# Edits to a minibinder against hydrogenase maturation factor HypA

Target, HypA: MHEITLCQRALELIEQQASAYGAKRVTAVWIKIGAFSCVETSALSFCFDLVCRGTIAEGCKLHLEEQEAECWCEHCQQYVTLLTHRVRRCPQCHSDTLRIVADDGLQIRRIEIDETED

Starting design, a 63-residue minibinder: MKIEIVIDKNGRLYLVIDLLGKEIILDPEKGRKILKEFRKEYKGKNEEEAYRLLLEFLEKFNQ

Structure prediction before any mutation:
């Protein structure tokens, strides 16, 4: 998927939540990136800055966190975490019967808003 | 004062108000009500006065 589209969707959620609490500015956002999202973080950061221009989130500090690559191993019948998403083999049994459990998109985890004092 | 909207891994929403280095965690509905009332009286107060006001609204909305 495209970083621009993801950023536009993220901004919509950010504005929706900030507006529900009467915010006039968003000063920081924490976004968790799914390990299997195929999202390039530097490109995402650049796109987010562009998308936010002219909005209440313009100039906000972006905090990106990569989610661990959690999977279900069908052979072991247990949850495992991959050290790298490039190698999709169970670290316990080395089988390739992993089912992806970790999120494959963006999750907004925290939105810092400015208390609107004129 | 710092206000954060926190979304946990299950999608549950919390409002966190950080004032005088103390974190007050509220569910979304209570947080919205408190912020609405707090903003009406917040203007012109220093941080200590604002914190006391916030505590008064917390007690009010616990009833």
């Amino acid at each position: 998927m495209h970083e621009i589209t993801l950023c536009q969707r993220a901004l919509e959620l950010i504005e929706q939540q900030a507006s529900a609490y009467g915010a006039k500015r968003v000063t920081a956002v924490w976004i968790k990136i799914g390990a299997f999202s195929c999202v390039e973080t530097s490109a995402l950061s650049f796109c987010f800055d562009l998308v936010c221009r002219g909005t209440i989130a313009e100039g906000c500090k972006l905090h990106l966190e990569e989610q661990e690559a959690e999977c279900w191993c069908e052979h072991c019948q247990q949850y495992v975490t991959l050290l790298t998403h490039r190698v999709r083999r169970c670290p316990q049994c080395h089988s390739d019967t992993l089912r992806i459990v970790a999120d494959d998109g963006l999750q907004i985890r925290r939105i810092e808003i400015d208390e609107t004092e004129d | 004062m710092k206000i954060e909207i926190v979304i946990d891994k299950n999608g549950r929403l919390y409002l966190v108000i950080d004032l005088l280095g103390k974190e007050i965690i509220l569910d979304p509905e209570k947080g919205r009500k408190i912020l609405k009332e707090f903003r009406k009286e917040y203007k012109g107060k220093n941080e200590e006065e604002a914190y006391r006001l916030l505590l008064e609204f917390l007690e009010k909305f616990n009833q």

The site combines a HypA strand running from Ile108 to Asp114, the loop after it, and a helix bearing Gln17 and Tyr21. The binder's first strand pairs with the target strand through backbone hydrogen bonds, from binder Ile3, Ile5 and Ile7 to target Ile113, Ile111 and Arg109, respectively. Its second strand and first helix face the target helix.

All structures and binding effects described here are computational predictions, with no experimental measurement behind them. Every edit is to the binder, and each candidate is made from and compared with the current lead, initially the starting design.

## The paired strands and their surroundings

Candidate 1 changes methionine 1 to tyrosine, valine 6 to aspartate, isoleucine 7 to tyrosine and arginine 39 to tyrosine. Predicted binding is greatly reduced, and the binder cannot be placed reliably. In the lead, binder Val6 and Ile7 lie against the target strand, while Met1 and Arg39 contact target Glu115. Tyrosine cannot keep the Arg39 salt bridge, and aspartate favors strands less than valine does, but neither effect is isolated.

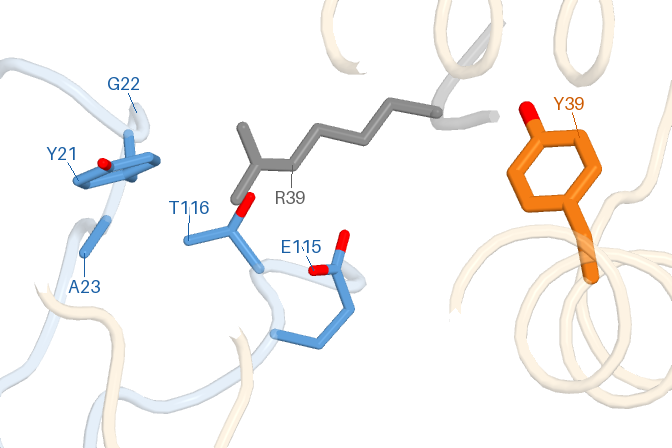
Arginine 39 to tyrosine, overlaid on the earlier design's pose near target Tyr21, Gly22 and Glu115, with the old side chain gray, the new one orange and target residues blue. Throughout, dashed lines are the polar contacts of just the one model drawn; the description keeps to bonds found in a majority of the models.

Candidate 2 combines lysine 2 to proline, isoleucine 3 to leucine, aspartate 8 to serine and leucine 15 to glutamine, and comes out far behind in the prediction, with no dependable docked structure. Binder Lys2 in the lead forms a salt bridge with target Glu112, Ile3 and Asp8 hydrogen-bond to the target strand, and Leu15 rests on target Tyr21. Proline removes a charge and may distort the strand, while glutamine makes a nonpolar contact polar.

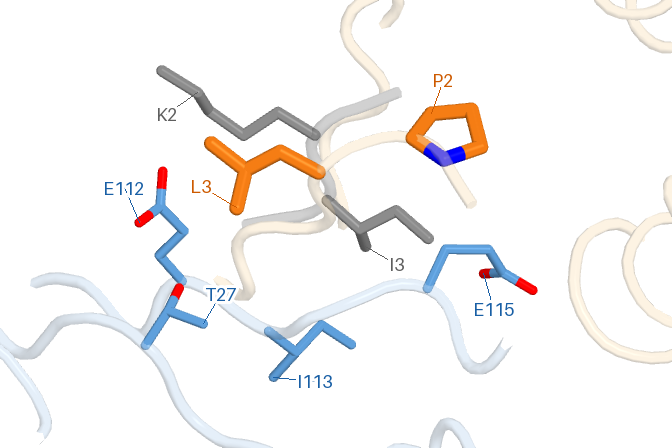
Isoleucine 3 to leucine and lysine 2 to proline, overlaid on the earlier design's pose beside target Glu112, Ile113 and Glu115.

With lysine 2 to arginine alone, candidate 3 leaves predicted binding essentially unchanged. Both side chains are long and positive, and both form the salt bridge with target Glu112. The edit is not retained.

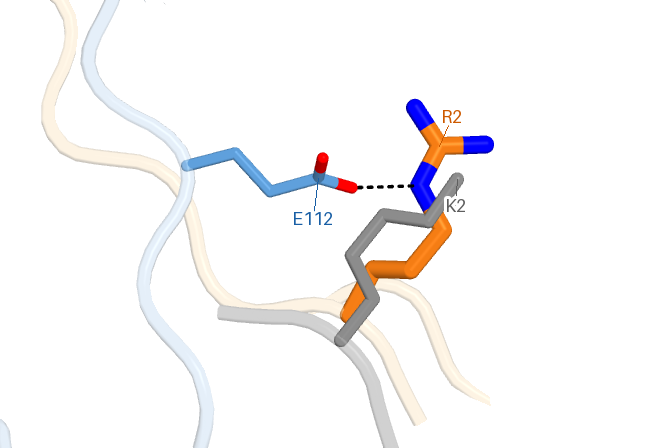
Lysine 2 to arginine, with target Glu112.

Candidate 4 pairs isoleucine 5 to alanine with proline 28 to glutamate and is computed to be strongly unfavorable; its position on HypA is uncertain. Binder Ile5 in the lead reaches from the paired strand to target Gln17 and Tyr21, whereas Pro28, in a loop, only grazes Tyr21. Alanine would leave much of that space empty, a plausible cause, although the glutamate may contribute.

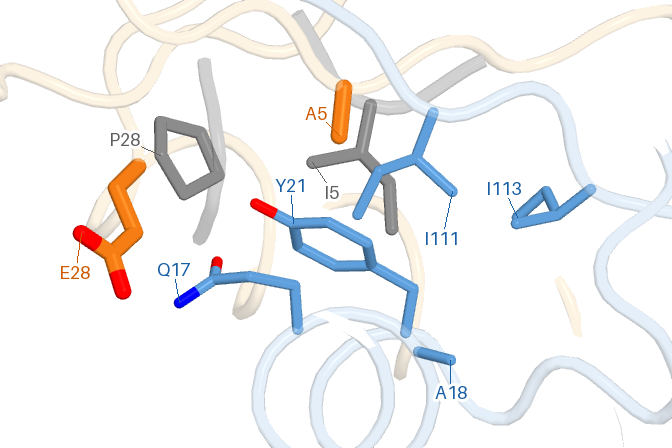
Isoleucine 5 to alanine and proline 28 to glutamate, with target Gln17, Tyr21, Ile111 and Ile113.

In candidate 5, the edits are lysine 2 to glutamate, valine 6 to tyrosine, aspartate 8 to glycine and leucine 35 to phenylalanine. It falls far behind in the prediction and yields no trustworthy complex. Glutamate would place a negative charge beside target Glu112, replacing a salt bridge. The two aromatic rings may also be too bulky where binder Val6 meets target Arg110 and binder Leu35 meets target Tyr21.

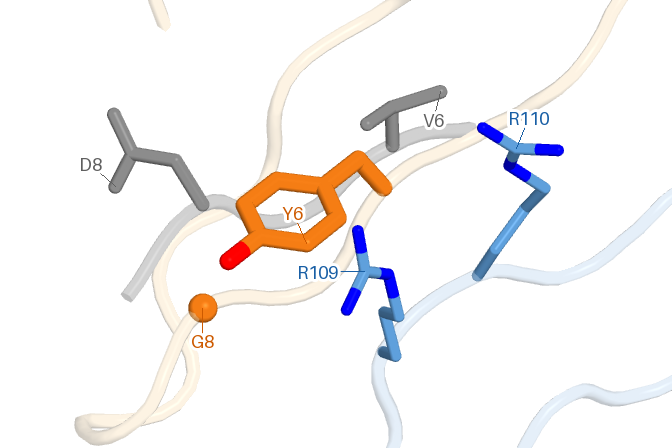
Valine 6 to tyrosine and aspartate 8 to glycine, with target Arg109 and Arg110.

Candidate 6 changes isoleucine 5 to methionine and aspartate 8 to glutamate. Predicted binding is sharply reduced, and the binding geometry is unresolved. Both edits conserve chemical class, and the lead's hydrogen bond from binder Asp8 to target Arg109 uses the binder backbone. Shape may therefore matter, since flexible methionine lacks the branching of isoleucine beneath target Gln17 and Tyr21.

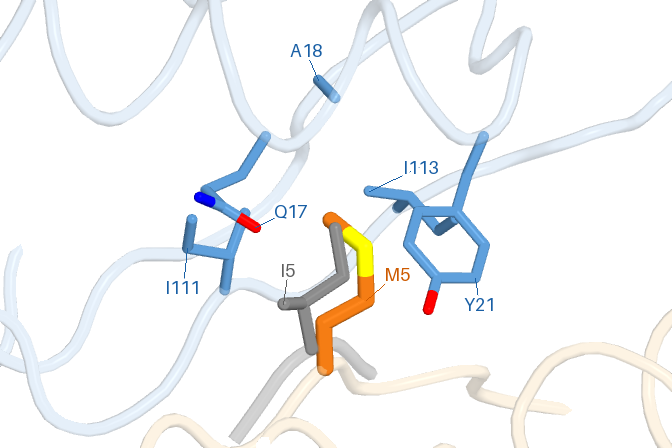
Isoleucine 5 to methionine, with target Gln17, Tyr21, Ile111 and Ile113.

Valine 6 to isoleucine, the only edit in candidate 7, is computed to be unfavorable, and the placement becomes unreliable. Binder Val6 lies against target Arg110, and isoleucine adds just one carbon while keeping the branching. Room may be limited here, but the known contacts do not explain the loss.

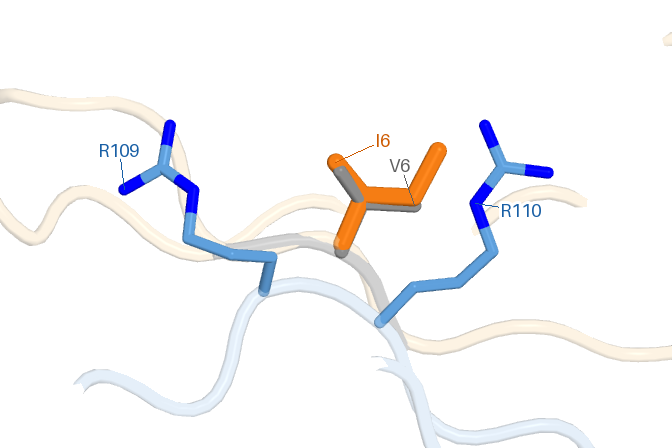
Valine 6 to isoleucine, with target Arg109 and Arg110.

Candidate 8 carries methionine 1 to tyrosine, lysine 2 to proline, isoleucine 5 to methionine and lysine 43 to aspartate. It comes out far behind in the prediction, without a well-defined binding mode. Binder Lys43 has no persistent target contact in the lead, so suspicion falls mainly on the other edits, which alter contacts with target Glu115, Glu112, Gln17 and Tyr21. The starting design remains the current lead.

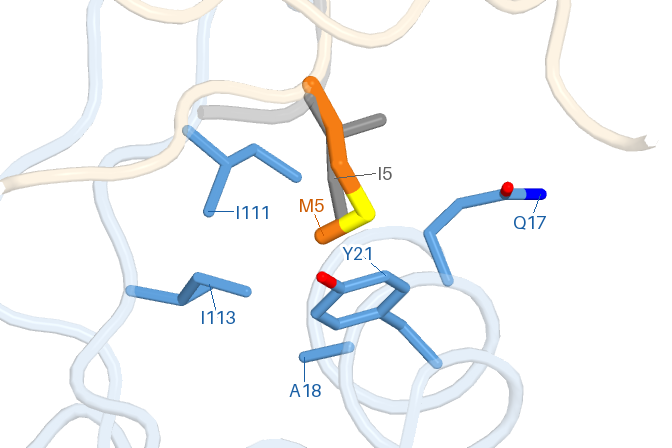
Isoleucine 5 to methionine, shown among target Gln17, Ala18, Tyr21 and Ile111.

## The target helix and the loop near Glu115

Candidate 9 changes leucine 13 to serine, on the binder's second strand, and predicted binding is improved. Leucine simply leans on target Gln17, whereas serine hydrogen-bonds to both Gln17 and Tyr21. A small hydroxyl group appears to suit the polar groups on this part of the helix. Binder Ile7 also gains contact with Gln17, and binder Arg39 gains a hydrogen bond to the backbone of target Gly22, although the Lys2 salt bridge with target Glu112 is lost. This candidate becomes the current lead.

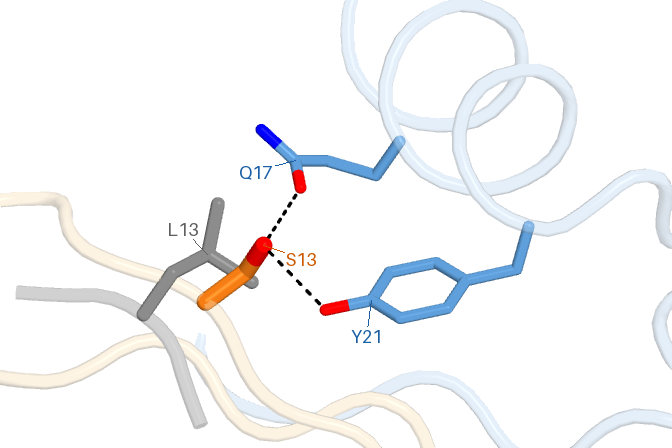
Leucine 13 to serine, with target Gln17 and Tyr21.

For candidate 10, arginine 39 to glutamate in the binder's first helix, predicted binding is about the same. The hydrogen bond to the backbone of target Gly22 gives way to one with the backbone of target Thr116. The glutamate sits near the like charge of target Glu115, and binder Ile3 loses contact with that residue. These gains and losses may roughly cancel, and the edit is not kept.

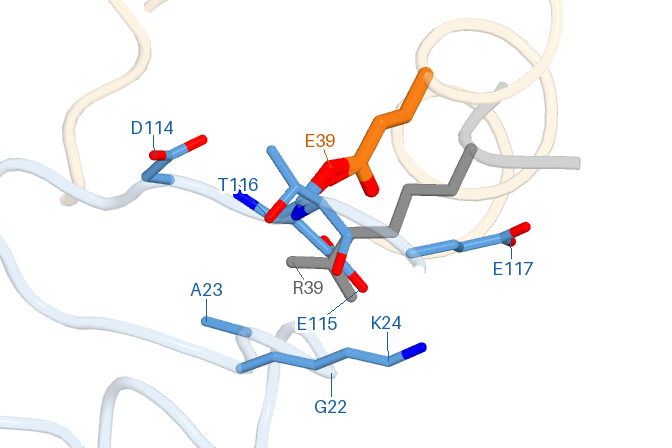
Arginine 39 to glutamate, with target Gly22, Glu115 and Thr116.

## The strand face near Arg110 and the flanking contacts

Candidate 11 combines glutamate 4 to phenylalanine with proline 28 to alanine and comes out ahead in the prediction. Binder Glu4 forms a salt bridge with target Arg110 but also sits close to negative target Glu112. Phenylalanine gives up both charge interactions and lies across target Trp30, Arg110 and Glu112, where a ring can cover nonpolar side-chain surface. Binder Ala28 touches target Tyr21 less than proline does. The ring is the likelier source of the gain, though the edits are not separated. Both pass into the new lead.

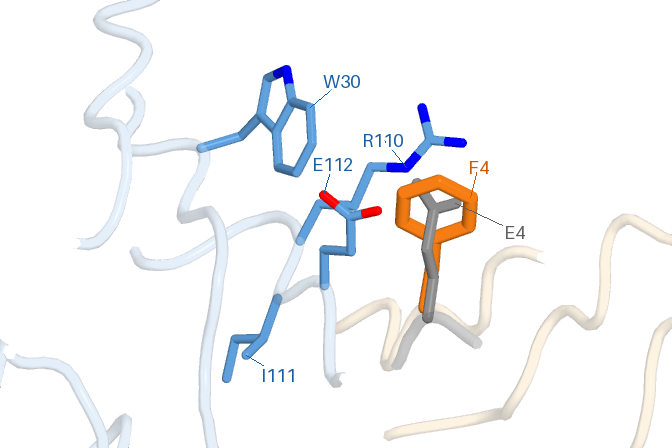
Glutamate 4 to phenylalanine, with target Trp30, Arg110 and Glu112.

Candidate 12 changes lysine 2 to glycine, isoleucine 5 to asparagine, glycine 11 to glutamine and serine 13 to phenylalanine. The set is computed to be highly unfavorable and gives no credible docking. Binder Lys2 and Gly11 hardly reach the target in the lead. The clearer liabilities are polar asparagine where binder Ile5 nestles against target Tyr21 and Ile113, and a ring that cannot make the Ser13 side-chain hydrogen bonds.

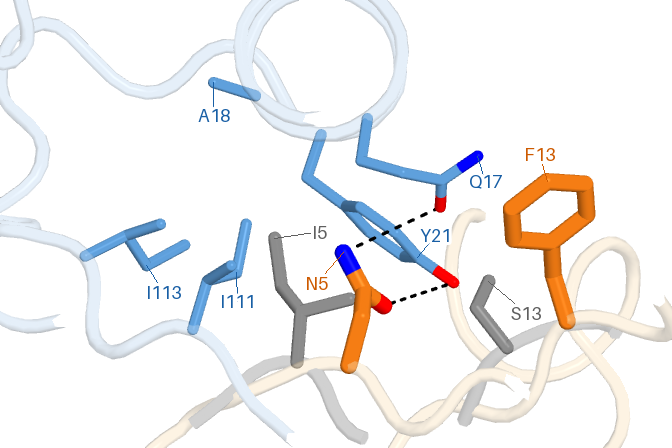
Isoleucine 5 to asparagine and serine 13 to phenylalanine, with target Gln17, Tyr21 and Ile113.

Lysine 43 to arginine, in candidate 13, is computed to be neutral. In this binder loop, lysine only brushes target Asp118, while arginine makes fuller contact without forming a salt bridge. That peripheral contact seems to add little, and the lead stays as it is.

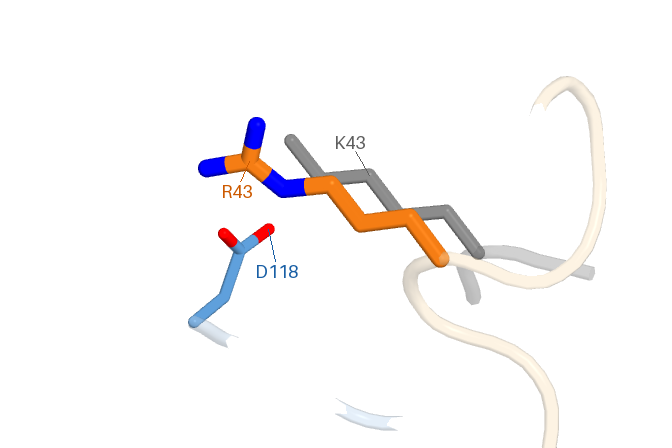
Lysine 43 to arginine, with target Asp118.

Candidate 14 brings together isoleucine 5 to glutamate, serine 13 to threonine, leucine 15 to methionine and lysine 43 to glutamate. Predicted binding is much reduced, with no reliable placement. Binder Ile5, Ser13 and Leu15 all touch target Tyr21 in the lead, so much of its surroundings change at once. A charge in the nonpolar space at position 5 is probably costly; whether threonine alone could replace serine remains unknown.

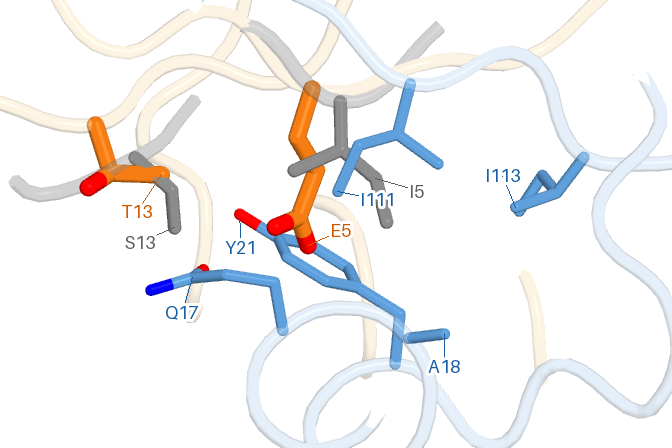
Isoleucine 5 to glutamate and serine 13 to threonine, overlaid on the earlier design's pose near target Gln17, Tyr21 and Ile111.

Candidate 15, asparagine 46 to serine, finishes level with the lead in the prediction and is not adopted. Neither residue at this binder loop position holds a lasting target contact. Binder Arg39 loses its packing against target Gly22, at no evident cost.

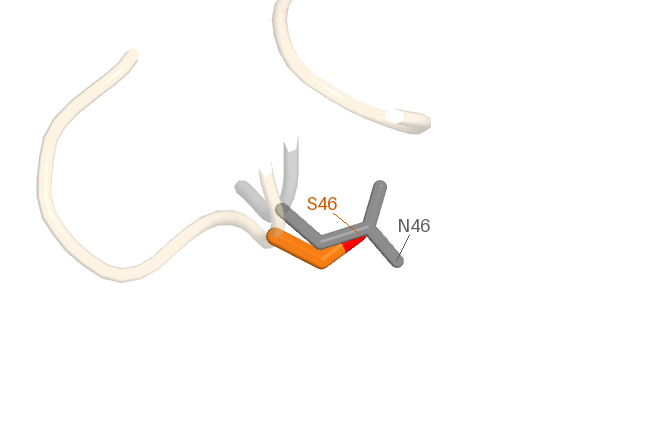
Asparagine 46 to serine, with no target residue near enough to be drawn.

Candidate 16 changes phenylalanine 4 to lysine, arginine 32 to glycine, arginine 39 to glutamate and lysine 43 to glycine, and is computed to be strongly unfavorable. Binder Lys4 loses the ring's contact with target Trp30 and brings a positive charge near target Arg110. Binder Gly32 gives up most of the contact with target Ala20 and Tyr21, and Gly43 no longer reaches target Asp118. Binder Glu39 trades contacts with target Tyr21, Gly22 and Glu115 for hydrogen bonds to Thr116. Because that edit alone is neutral on an earlier lead, positions 4 and 32 are the likelier causes.

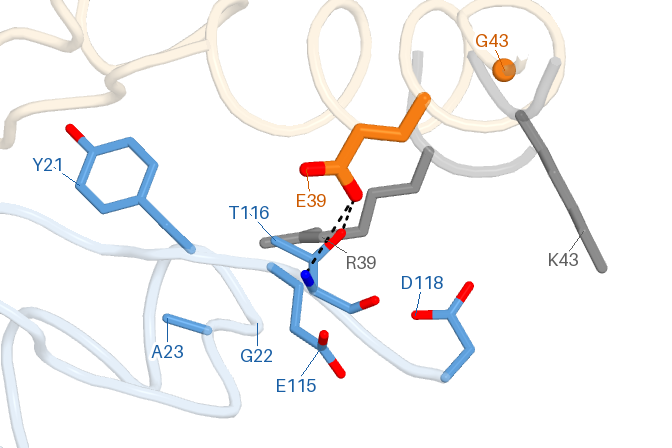
Arginine 39 to glutamate and lysine 43 to glycine, with target Gly22, Glu115, Thr116 and Asp118.

With phenylalanine 4 to asparagine, isoleucine 5 to leucine, lysine 9 to valine and leucine 15 to arginine, candidate 17 comes out far behind in the prediction, and its orientation is undetermined. Binder Lys9 has no regular target partner in the lead. The other edits remove the ring over target Trp30, reshape the side chain against target Ile113 and put a charge beside target Tyr21, any of which could matter.

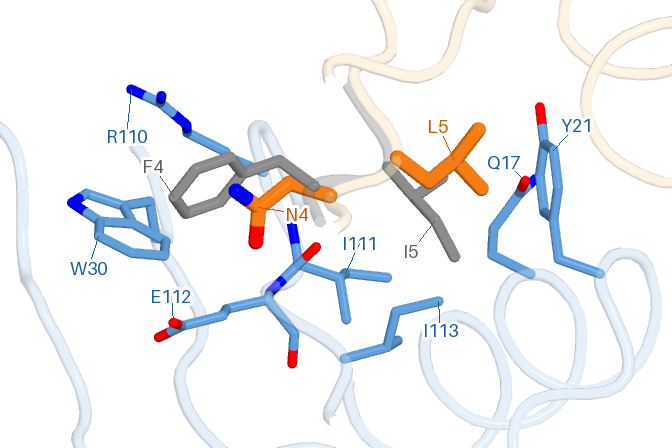
Isoleucine 5 to leucine and phenylalanine 4 to asparagine, overlaid on the earlier design's pose with target Tyr21, Trp30, Arg110 and Ile113.

Candidate 18 combines lysine 2 to arginine, arginine 32 to proline, lysine 40 to arginine and lysine 43 to arginine, and predicted binding is improved. Binder Arg2 restores the salt bridge with target Glu112. Binder Pro32 keeps contact with target Tyr21 but not Ala20, while Arg40 and Arg43 have no stable target partners. Elsewhere, binder Val6 gains contact with target Arg110, binder Glu23 forms a salt bridge with it, and the Ser13 backbone hydrogen-bonds to Tyr21. Binder Arg39 loses its hydrogen bonds to the target backbone, and Ile3 parts from target Glu115.

The arginines at positions 2 and 43 are each neutral alone on earlier leads, so the gain may reflect the proline or a joint adjustment of the fit. All four edits are carried forward.

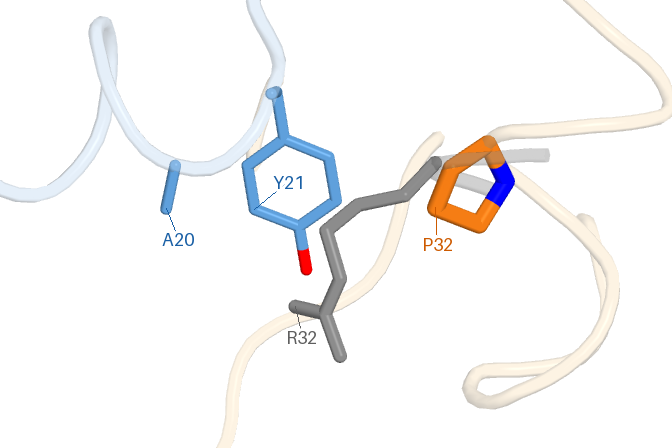
Arginine 32 to proline, with target Ala20 and Tyr21.

## The resulting interface

Candidate 18 is the best design overall, far ahead of the start in the prediction and with a confidently modelled interface. It differs from the start at Arg2, Phe4, Ser13, Ala28, Pro32, Arg40 and Arg43.

Final sequence: MRIFIVIDKNGRSYLVIDLLGKEIILDAEKGPKILKEFRREYRGKNEEEAYRLLLEFLEKFNQ

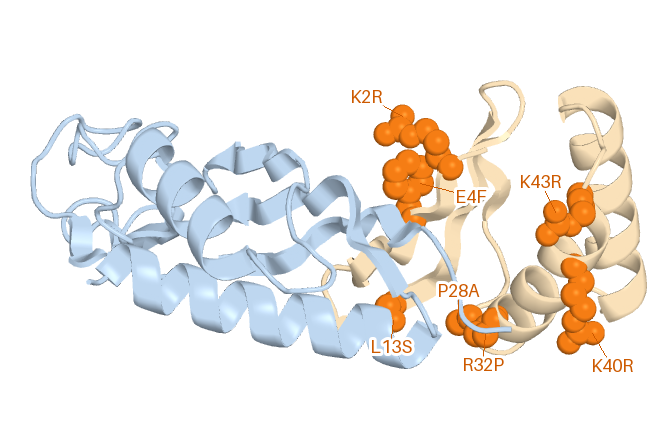
The whole final complex, with the target pale blue, the binder pale orange and side chains that differ from the start as orange spheres.

The predictions favor a binder strand that pairs with target Arg109, Ile111 and Ile113 through isoleucines at positions 7, 5 and 3. Every candidate replacing binder Ile5 falls far behind, though each also carries other edits. On the strand's opposite face, the favored side chains are an aromatic ring at position 4, over target Trp30, and a compact valine at position 6. Charged partners complete that face, with binder Arg2 meeting target Glu112 and binder Glu23 meeting target Arg110.

Against the target helix, the predictions favor a small hydrogen-bonding serine at position 13, the only improvement traced to a single edit, with nonpolar Leu15 and Pro32 beside target Tyr21. Binder positions 39, 43 and 46 tolerate the single edits tried and seem to offer little gain. The predictions argue against enlarging position 6 and, less directly, against proline in the pairing strand, polar or charged residues at positions 5 and 15, and like charges facing target Arg110 or Glu112.